Designing a minibinder against a Vibrio peptidase M15A domain protein

The target is the Peptidase M15A C-terminal domain-containing protein from Vibrio.

Target sequence: MTRNSQLIEKLINWHKQIHPDYCGSNTPSADSKSQLDDLVFHILKPLEEQFNEVIISYGFNSSELNRYVQRVNPRDTGPREDQHAASELNLAGNRICIRDGAACDLWVKGFEHKMHLVAKFITEHLPFDRLYYYGNDRPIHISFGPEHSRYIQYRRTRTDGKRVLGKVIKLAEASDYFASLD

Starting binder sequence: MSDRERLLDLYRRFRSADDPFAQKRAELMLEQMEFYGGRPSPRRLRRMVSANASALAAFLRSAR

The predicted pose of the binder on its target:
């Protein structure tokens, strides 16, 4: 199995550990698979080449998995721009996520307490779409999509699991911002 | 200029840079082309061009 295929499997199978009671499938549509391939090629593989093994803490949501997560943990389902559902359609045939692309939440092995270094590299070198940063000790939310907006936002997760939106970090300031978190 | 020609130009620009990140990007571009058997669809080519043009802009910005 190629490394690309192994990373795709990580993006699809992330739910098996986190949601062991989910009995459905999590197979991406052809369009969603295409978006996941791009996320792997332009974000995940460069990260592994620069640092170490990427660990996916939250990955792809098929329509069925998205509905399950909404039932059991609604704070784990993001807003319409969250891109974990990629191009998946709801039961009414409408896009779950209105923004094209795919996303995951990730760690890098050996960097579990210095994720600012991973974020810094992403903002300096990679054609990402959106990056949500939760702190040096937290996984990063990262997406790849056709807009390549390089949108960066600090976020906080409260003890009750609610996400609090923080500062939007200008791309020109990102390197200094993440370096200051040493 | 076709998307295939644009992609080749991007590859050459990364390949010719004296920078390890640019060299790694060029290697990734070859790997992605091989993944599609050297014949990506027109939509796929446009996405590859868009992504690597964005990466080049970031590289040139960081080189200043």
């Amino acid at each position: 199995m190629t490394r690309n295929s192994q990373l795709i499997e990580k993006l699809i199978n992330w739910h098996k550990q986190i949601h062991p009671d989910y009995c459905g499938s999590n197979t991406p549509s052809a369009d969603s698979k295409s978006q996941l391939d791009d996320l792997v090629f332009h974000i995940l593989k460069p990260l592994e080449e620069q640092f170490n093994e990427v660990i996916i803490s939250y990955g792809f949501n098929s329509s069925e998995l998205n509905r399950y997560v909404q039932r059991v943990n609604p704070r784990d389902t993001g807003p319409r721009e969250d891109q974990h559902a990629a191009s998946e359609l709801n039961l009414a045939g409408n896009r779950i996520c209105i923004r094209d692309g795919a996303a995951c939440d990730l760690w890098v092995k050996g960097f579990e307490h210095k994720m600012h270094l991973v974020a810094k590299f992403i903002t300096e070198h990679l054609p990402f779409d959106r990056l949500y940063y939760y702190g040096n000790d937290r996984p990063i939310h990262i997406s790849f999509g056709p807009e390549h907006s390089r949108y960066i936002q600090y976020r906080r997760t409260r003890t009750d699991g609610k996400r609090v939106l923080g500062k939007v970090i200008k791309l020109a300031e990102a390197s200094d911002y993440f370096a200051s978190l040493d | 200029m076709s998307d295939r020609e644009r992609l080749l130009d991007l590859y050459r620009r990364f390949r010719s840079a004296d920078d390890p990140f640019a060299q790694k990007r060029a290697e990734l571009m070859l790997e992605q082309m091989e993944f599609y058997g050297g014949r990506p669809s027109p939509r796929r080519l446009r996405r590859m061009v868009s992504a690597n043009a964005s990466a080049l802009a970031a590289f040139l910005r960081s080189a200043r």

All structures and binding changes described here are computed predictions, not laboratory measurements.

Round 1 mutates binder serine 54 to valine, and the predicted interface is better than that of the starting design. The serine, in helix 3, rests against target His148 and hydrogen bonds to Arg150. Valine gives up the hydrogen bonds but packs against both residues and target Pro127, which suggests that nonpolar contact matters more here. Binder Leu28 and Ala58 also gain packing. This variant becomes the working design.

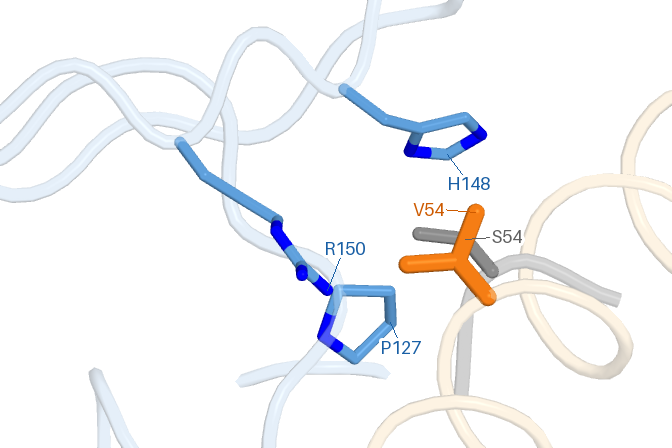
Binder serine 54 to valine, with the old side chain gray, the new one orange, and target Pro127, His148 and Arg150 blue. These views use one predicted model apiece and draw its polar contacts as dashes; the description keeps to bonds found in a majority of the models.

Round 2 introduces arginine 25 to methionine and serine 50 to threonine into the binder, a predicted improvement for binding. Position 25, in helix 2, trades a hydrogen bond to target His42 for a light touch on Pro46. Position 50, in helix 3, goes from hydrogen bonding with target His148 to packing against it. Binder Lys24 also gains a salt bridge to target Glu49. Neither mutation can be credited alone, and both are carried forward.

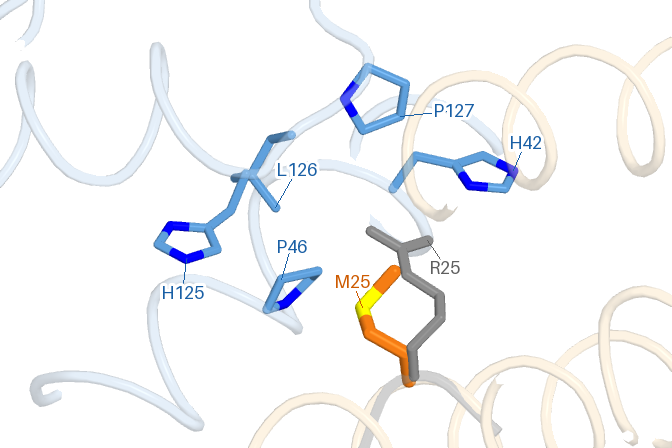
Binder arginine 25 to methionine, with target His42, Pro46, His125, Leu126 and Pro127.

In round 3, with binder phenylalanine 21 changed to asparagine, affinity is expected to fall sharply. The helix 2 ring lies against target Phe121 and His125, and without it the model cannot place the binder reliably. A small polar amide probably cannot cover this aromatic patch. Phenylalanine stays.

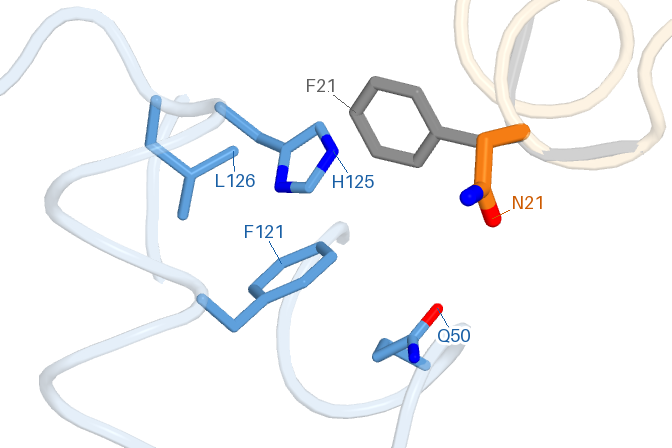
Binder phenylalanine 21 to asparagine, overlaid on the earlier pose, with target Phe121, His125 and Leu126.

Round 4 changes binder alanine 55 to valine and leucine 60 to glutamate, and modelled binding trails the working design badly. The alanine sits against target Pro127, while the leucine has no stable target contact. The variant has no dependable placement. Valine may crowd the proline, or glutamate may unsettle helix 3. Both are discarded.

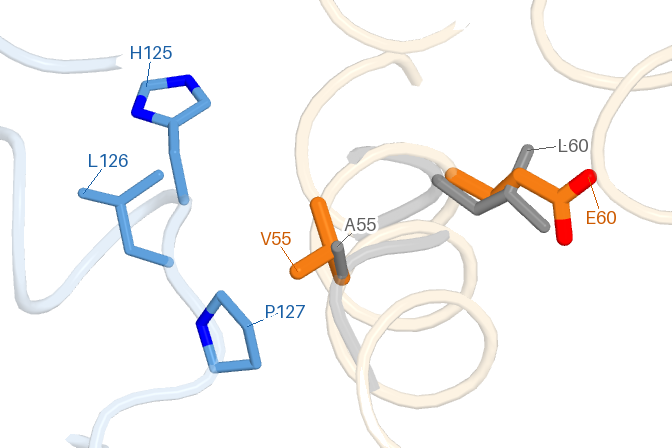
Binder alanine 55 to valine and leucine 60 to glutamate, overlaid on the earlier pose, with target His125, Leu126 and Pro127.

Round 5 pairs binder phenylalanine 21 to arginine with arginine 44 to valine, which, per the model, greatly lowers affinity. The pair removes both the ring that meets target Phe121 and His125 and the charged group that bonds to target Ser34 and Asp38. No clear binding arrangement emerges, and either loss could be responsible. Neither mutation is kept.

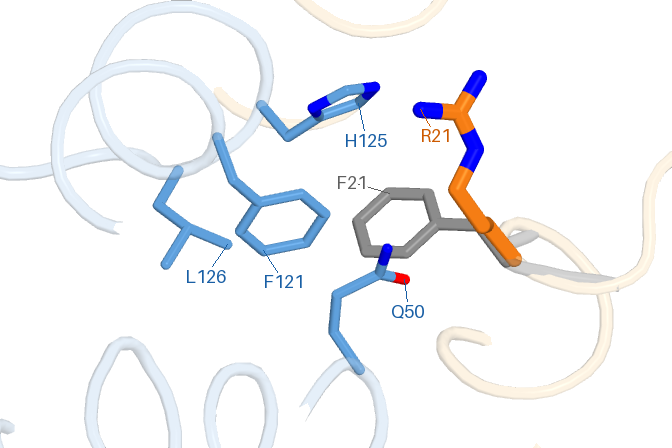
Binder phenylalanine 21 to arginine, overlaid on the earlier pose, with target Phe121, His125 and Leu126.

In round 6, the model suggests that binder glutamate 31 to phenylalanine severely hinders recognition of the target. The glutamate, in helix 2, forms a salt bridge with target Lys45, which an uncharged ring cannot do. The variant's placement is uncertain, so the lost charge pair is only a plausible cause. Glutamate is retained.

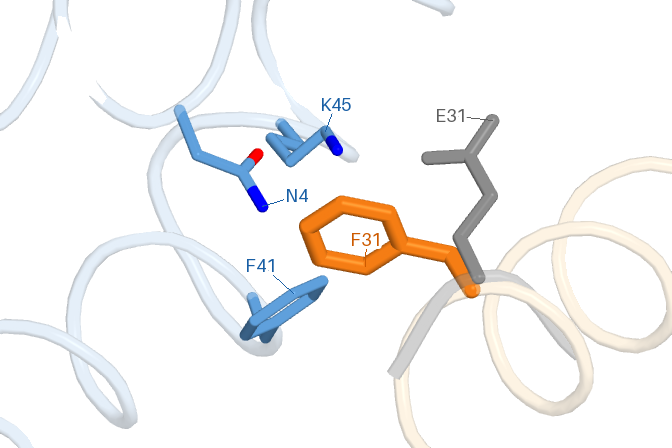
Binder glutamate 31 to phenylalanine, overlaid on the earlier pose, with target Asn4, Phe41 and Lys45.

Round 7 mutates binder arginine 44 to lysine and threonine 50 to aspartate, and the predicted interface is better than that of the working design. Lysine preserves the salt bridge to target Asp38 and the hydrogen bond to Ser34, and adds a bond to that serine's backbone. Aspartate only grazes target His148, where threonine packs against it. The added bond may help, but the two effects are not separated. Both mutations join the working design.

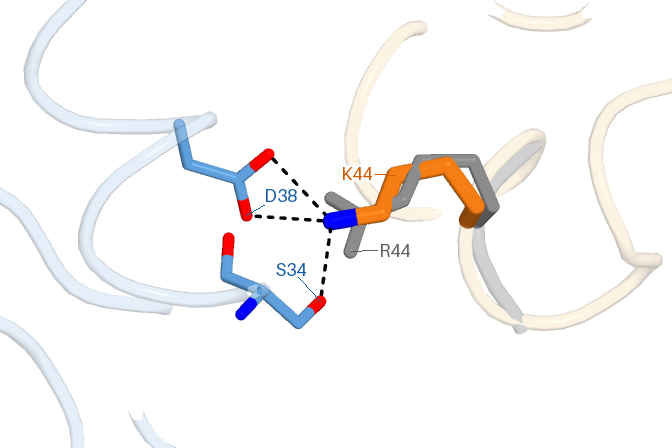
Binder arginine 44 to lysine, with target Ser34 and Asp38.

Round 8 introduces phenylalanine 35 to tyrosine into the binder, a change predicted to be roughly neutral. Either ring packs from helix 2 against target Asp37 and Phe41, and the new hydroxyl hydrogen bonds to target Lys33 and Asp37. Such bonds may do little more than replace bonds to water. The working design keeps phenylalanine.

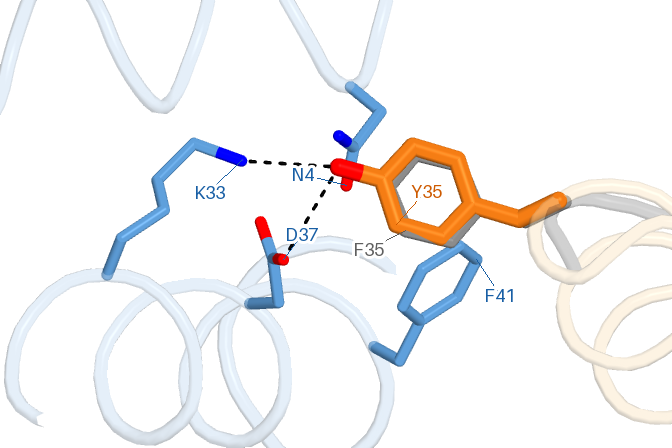
Binder phenylalanine 35 to tyrosine, with target Asn4, Lys33, Asp37 and Phe41.

In round 9, with binder glutamate 31 changed to aspartate and phenylalanine 35 to isoleucine, affinity is expected to drop steeply. Aspartate still pairs with target Lys45. Isoleucine keeps contact with target Phe41 but loses Asp37, and binder Arg47 comes off target Pro146. Shorter side chains may fit less well even when charge and hydrophobicity are conserved, though neither is tested alone. Both are dropped.

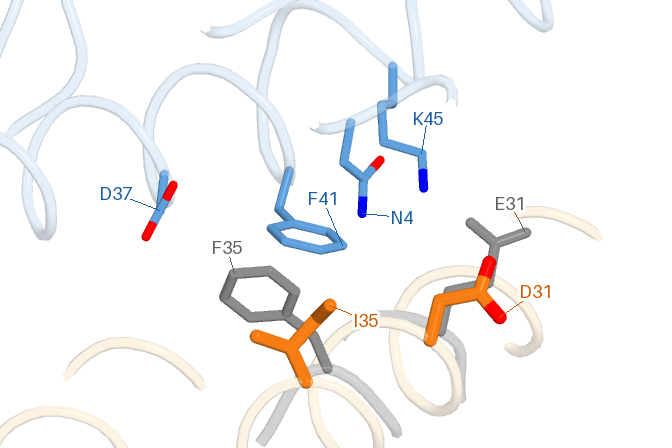
Binder phenylalanine 35 to isoleucine and glutamate 31 to aspartate, with target Asp37, Phe41 and Lys45.

Round 10 changes binder methionine 25 to tyrosine, and modelled binding resembles that of the working design. The methionine by now packs against target Pro46, whereas tyrosine just brushes target His42 and Pro127. Binder Lys24 also loses its packing against target Glu49. The site seems to tolerate another largely nonpolar side chain, but methionine stays.

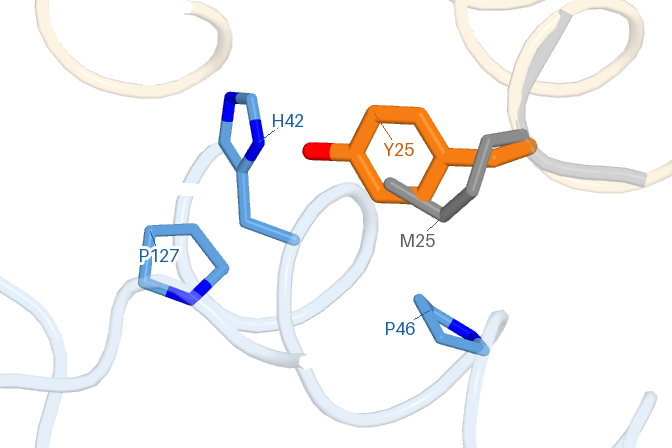
Binder methionine 25 to tyrosine, with target His42, Pro46 and Pro127.

Round 11 combines binder lysine 44 to arginine with alanine 51 to serine, which, per the model, probably lowers affinity. Arginine keeps the side chain bonds to target Ser34 and Asp38 but lacks lysine's backbone bond. The alanine, in helix 3, nestles among target His42, Pro127 and Phe144, while serine loses the proline and hydrogen bonds to target His148. Either lost contact could matter, and the pair is set aside.

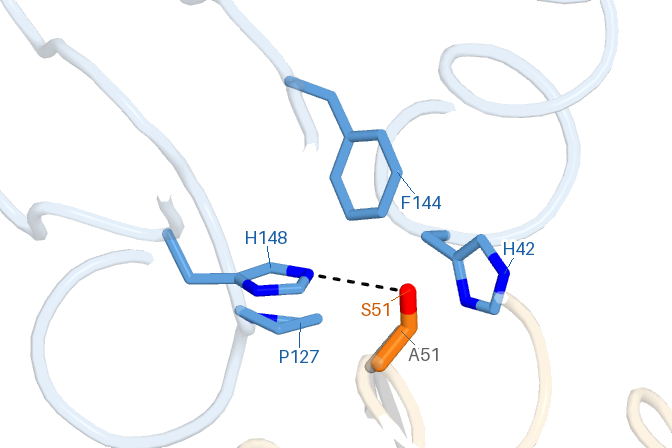
Binder alanine 51 to serine, with target His42, Pro127, Phe144 and His148.

In round 12, the model suggests that binder methionine 25 to glutamine strongly hinders recognition. The binder docks differently, with glutamine hydrogen bonding to target His148 and Arg150 in place of methionine's contact with Pro46. Since the side chains are similar in size, polarity is the likelier cause. Methionine is retained.

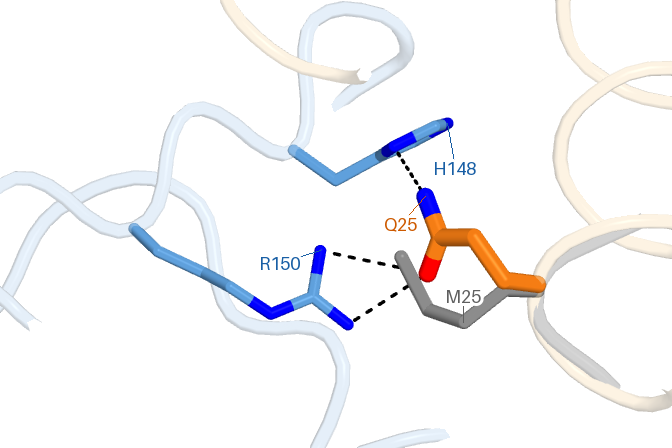
Binder methionine 25 to glutamine, with the old binder overlaid on the new pose beside target His148 and Arg150.

Round 13 mutates binder arginine 47 to tyrosine and aspartate 50 to phenylalanine, and the predicted interface is far worse than that of the working design. Tyrosine keeps arginine's packing against target Pro146 but loses its hydrogen bond to Gln35 and salt bridge to Asp38. Phenylalanine makes fuller contact with target His148, yet binder Val54 leaves target His148 and Arg150, and binder Phe21 leaves target His125. Lost polar bonds and added bulk may both contribute. Neither mutation is kept.

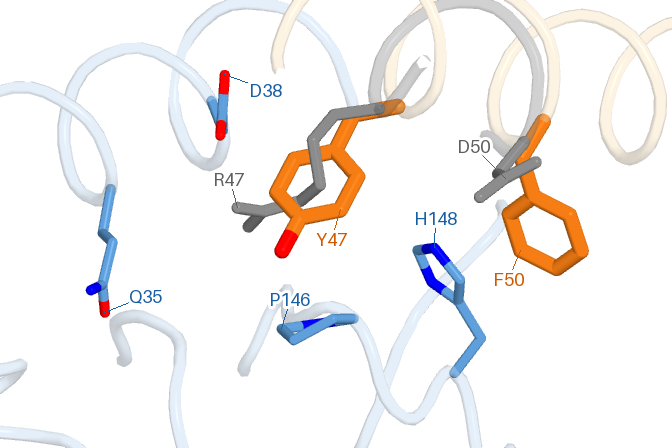
Binder arginine 47 to tyrosine and aspartate 50 to phenylalanine, with target Gln35, Asp38, Pro146 and His148.

Round 14 introduces phenylalanine 35 to methionine and arginine 47 to glutamine into the binder, a predicted setback for binding. Methionine maintains the packing against target Asp37 and Phe41. Glutamine scarcely reaches target Asp38 and loses Gln35 and Pro146. New contacts from binder Glu31 to target Phe41 and binder Gln32 to target Asp38 apparently do not compensate. The missing salt bridge is a suspect, as is the missing ring, and both mutations are dropped.

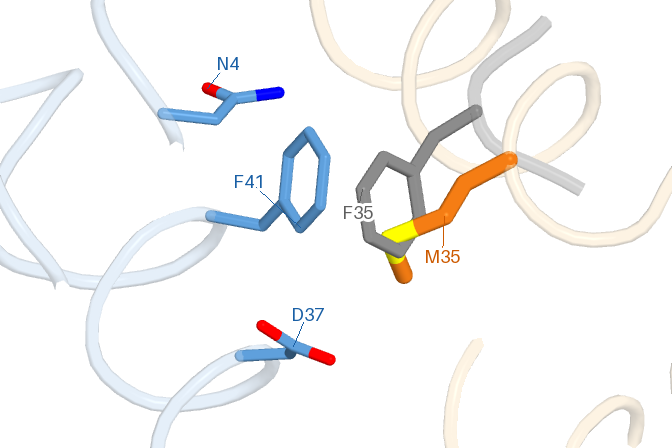
Binder phenylalanine 35 to methionine, with target Asn4, Asp37 and Phe41.

In round 15, with binder glutamine 32 changed to valine, affinity is expected to decrease greatly. Glutamine, in helix 2, lies against target Phe41 and hydrogen bonds to His42. The variant cannot be positioned with confidence, perhaps because valine is shorter, cannot make that bond and is less suited to a helix. Glutamine stays.

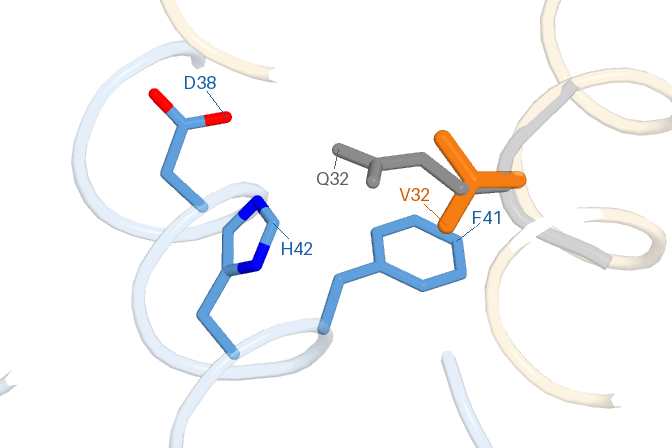
Binder glutamine 32 to valine, overlaid on the earlier pose, with target Asp38, Phe41 and His42.

Round 16 changes binder tyrosine 36 to histidine and alanine 51 to histidine, and modelled binding falls far behind the working design. The helix 2 tyrosine only skims target Asp37 and Asp38, whereas the alanine fits against target His42, Pro127 and Phe144. Crowding at position 51 is a reasonable guess, but a double mutation with no reliable placement cannot establish it. Both are discarded.

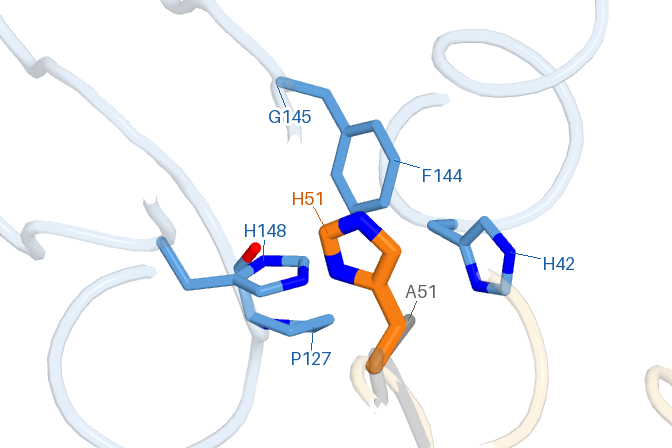
Binder alanine 51 to histidine, overlaid on the earlier pose, with target His42, Pro127, Phe144 and His148.

Round 17 pairs binder aspartate 18 to glycine with valine 54 to serine, which, per the model, sharply lowers affinity. The aspartate lies in a loop without lasting target contact, while the valine packs against target Pro127, His148 and Arg150. No trustworthy docking results. The starting design does dock with serine here, so a looser loop may add to the loss of packing. Neither mutation is kept.

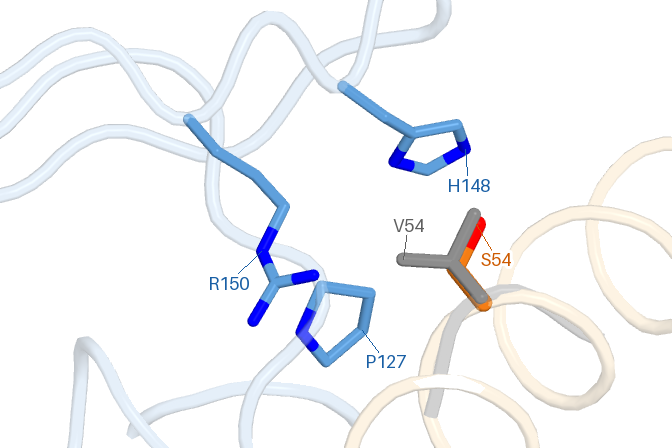
Binder valine 54 to serine, overlaid on the earlier pose, with target Pro127, His148 and Arg150.

The best design overall comes from round 7 and is predicted to bind far better than the start. Its net mutations are arginine 25 to methionine, arginine 44 to lysine, serine 50 to aspartate and serine 54 to valine.

Final binder sequence: MSDRERLLDLYRRFRSADDPFAQKMAELMLEQMEFYGGRPSPRKLRRMVDANAVALAAFLRSAR

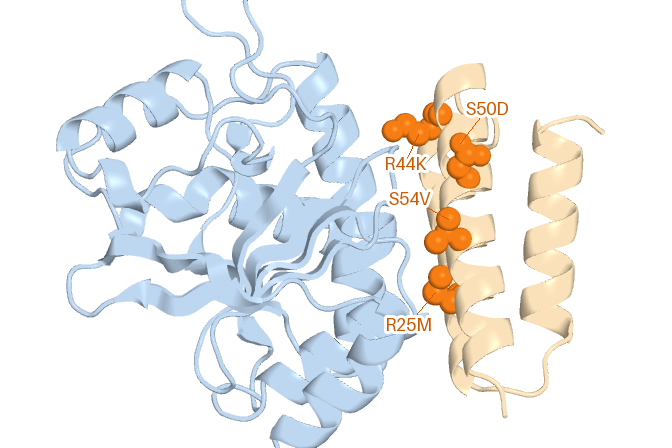
The whole final complex, with the target pale blue, the binder pale orange and side chains that differ from the start as orange spheres.

Along binder helix 2, the predictions favor an aromatic ring at position 21 for target Phe121 and His125, and a largely nonpolar residue, methionine or tyrosine, at 25. They favor glutamate at 31 for target Lys45, glutamine at 32 for target Phe41 and His42, and phenylalanine or tyrosine at 35 for target Asp37 and Phe41. Binder Lys24 and Leu28 also make contact, though neither is varied.

Along helix 3, they favor positive charges facing target Asp38, with lysine at 44 and arginine at 47. Around target Pro127 they favor compact nonpolar residues, alanine at 51 and 55 and valine at 54. Except for the valine, these helix 3 preferences rest on paired mutations, as does aspartate at 50.

The predictions argue against polar amides at binder positions 21 and 25 and valine at 32. More tentatively, they discourage removing the charges that face target Asp38 and Lys45, or adding bulk at binder positions 50, 51 and 55. An extra hydrogen bond alone does not ensure better predicted binding, especially when it costs nonpolar packing.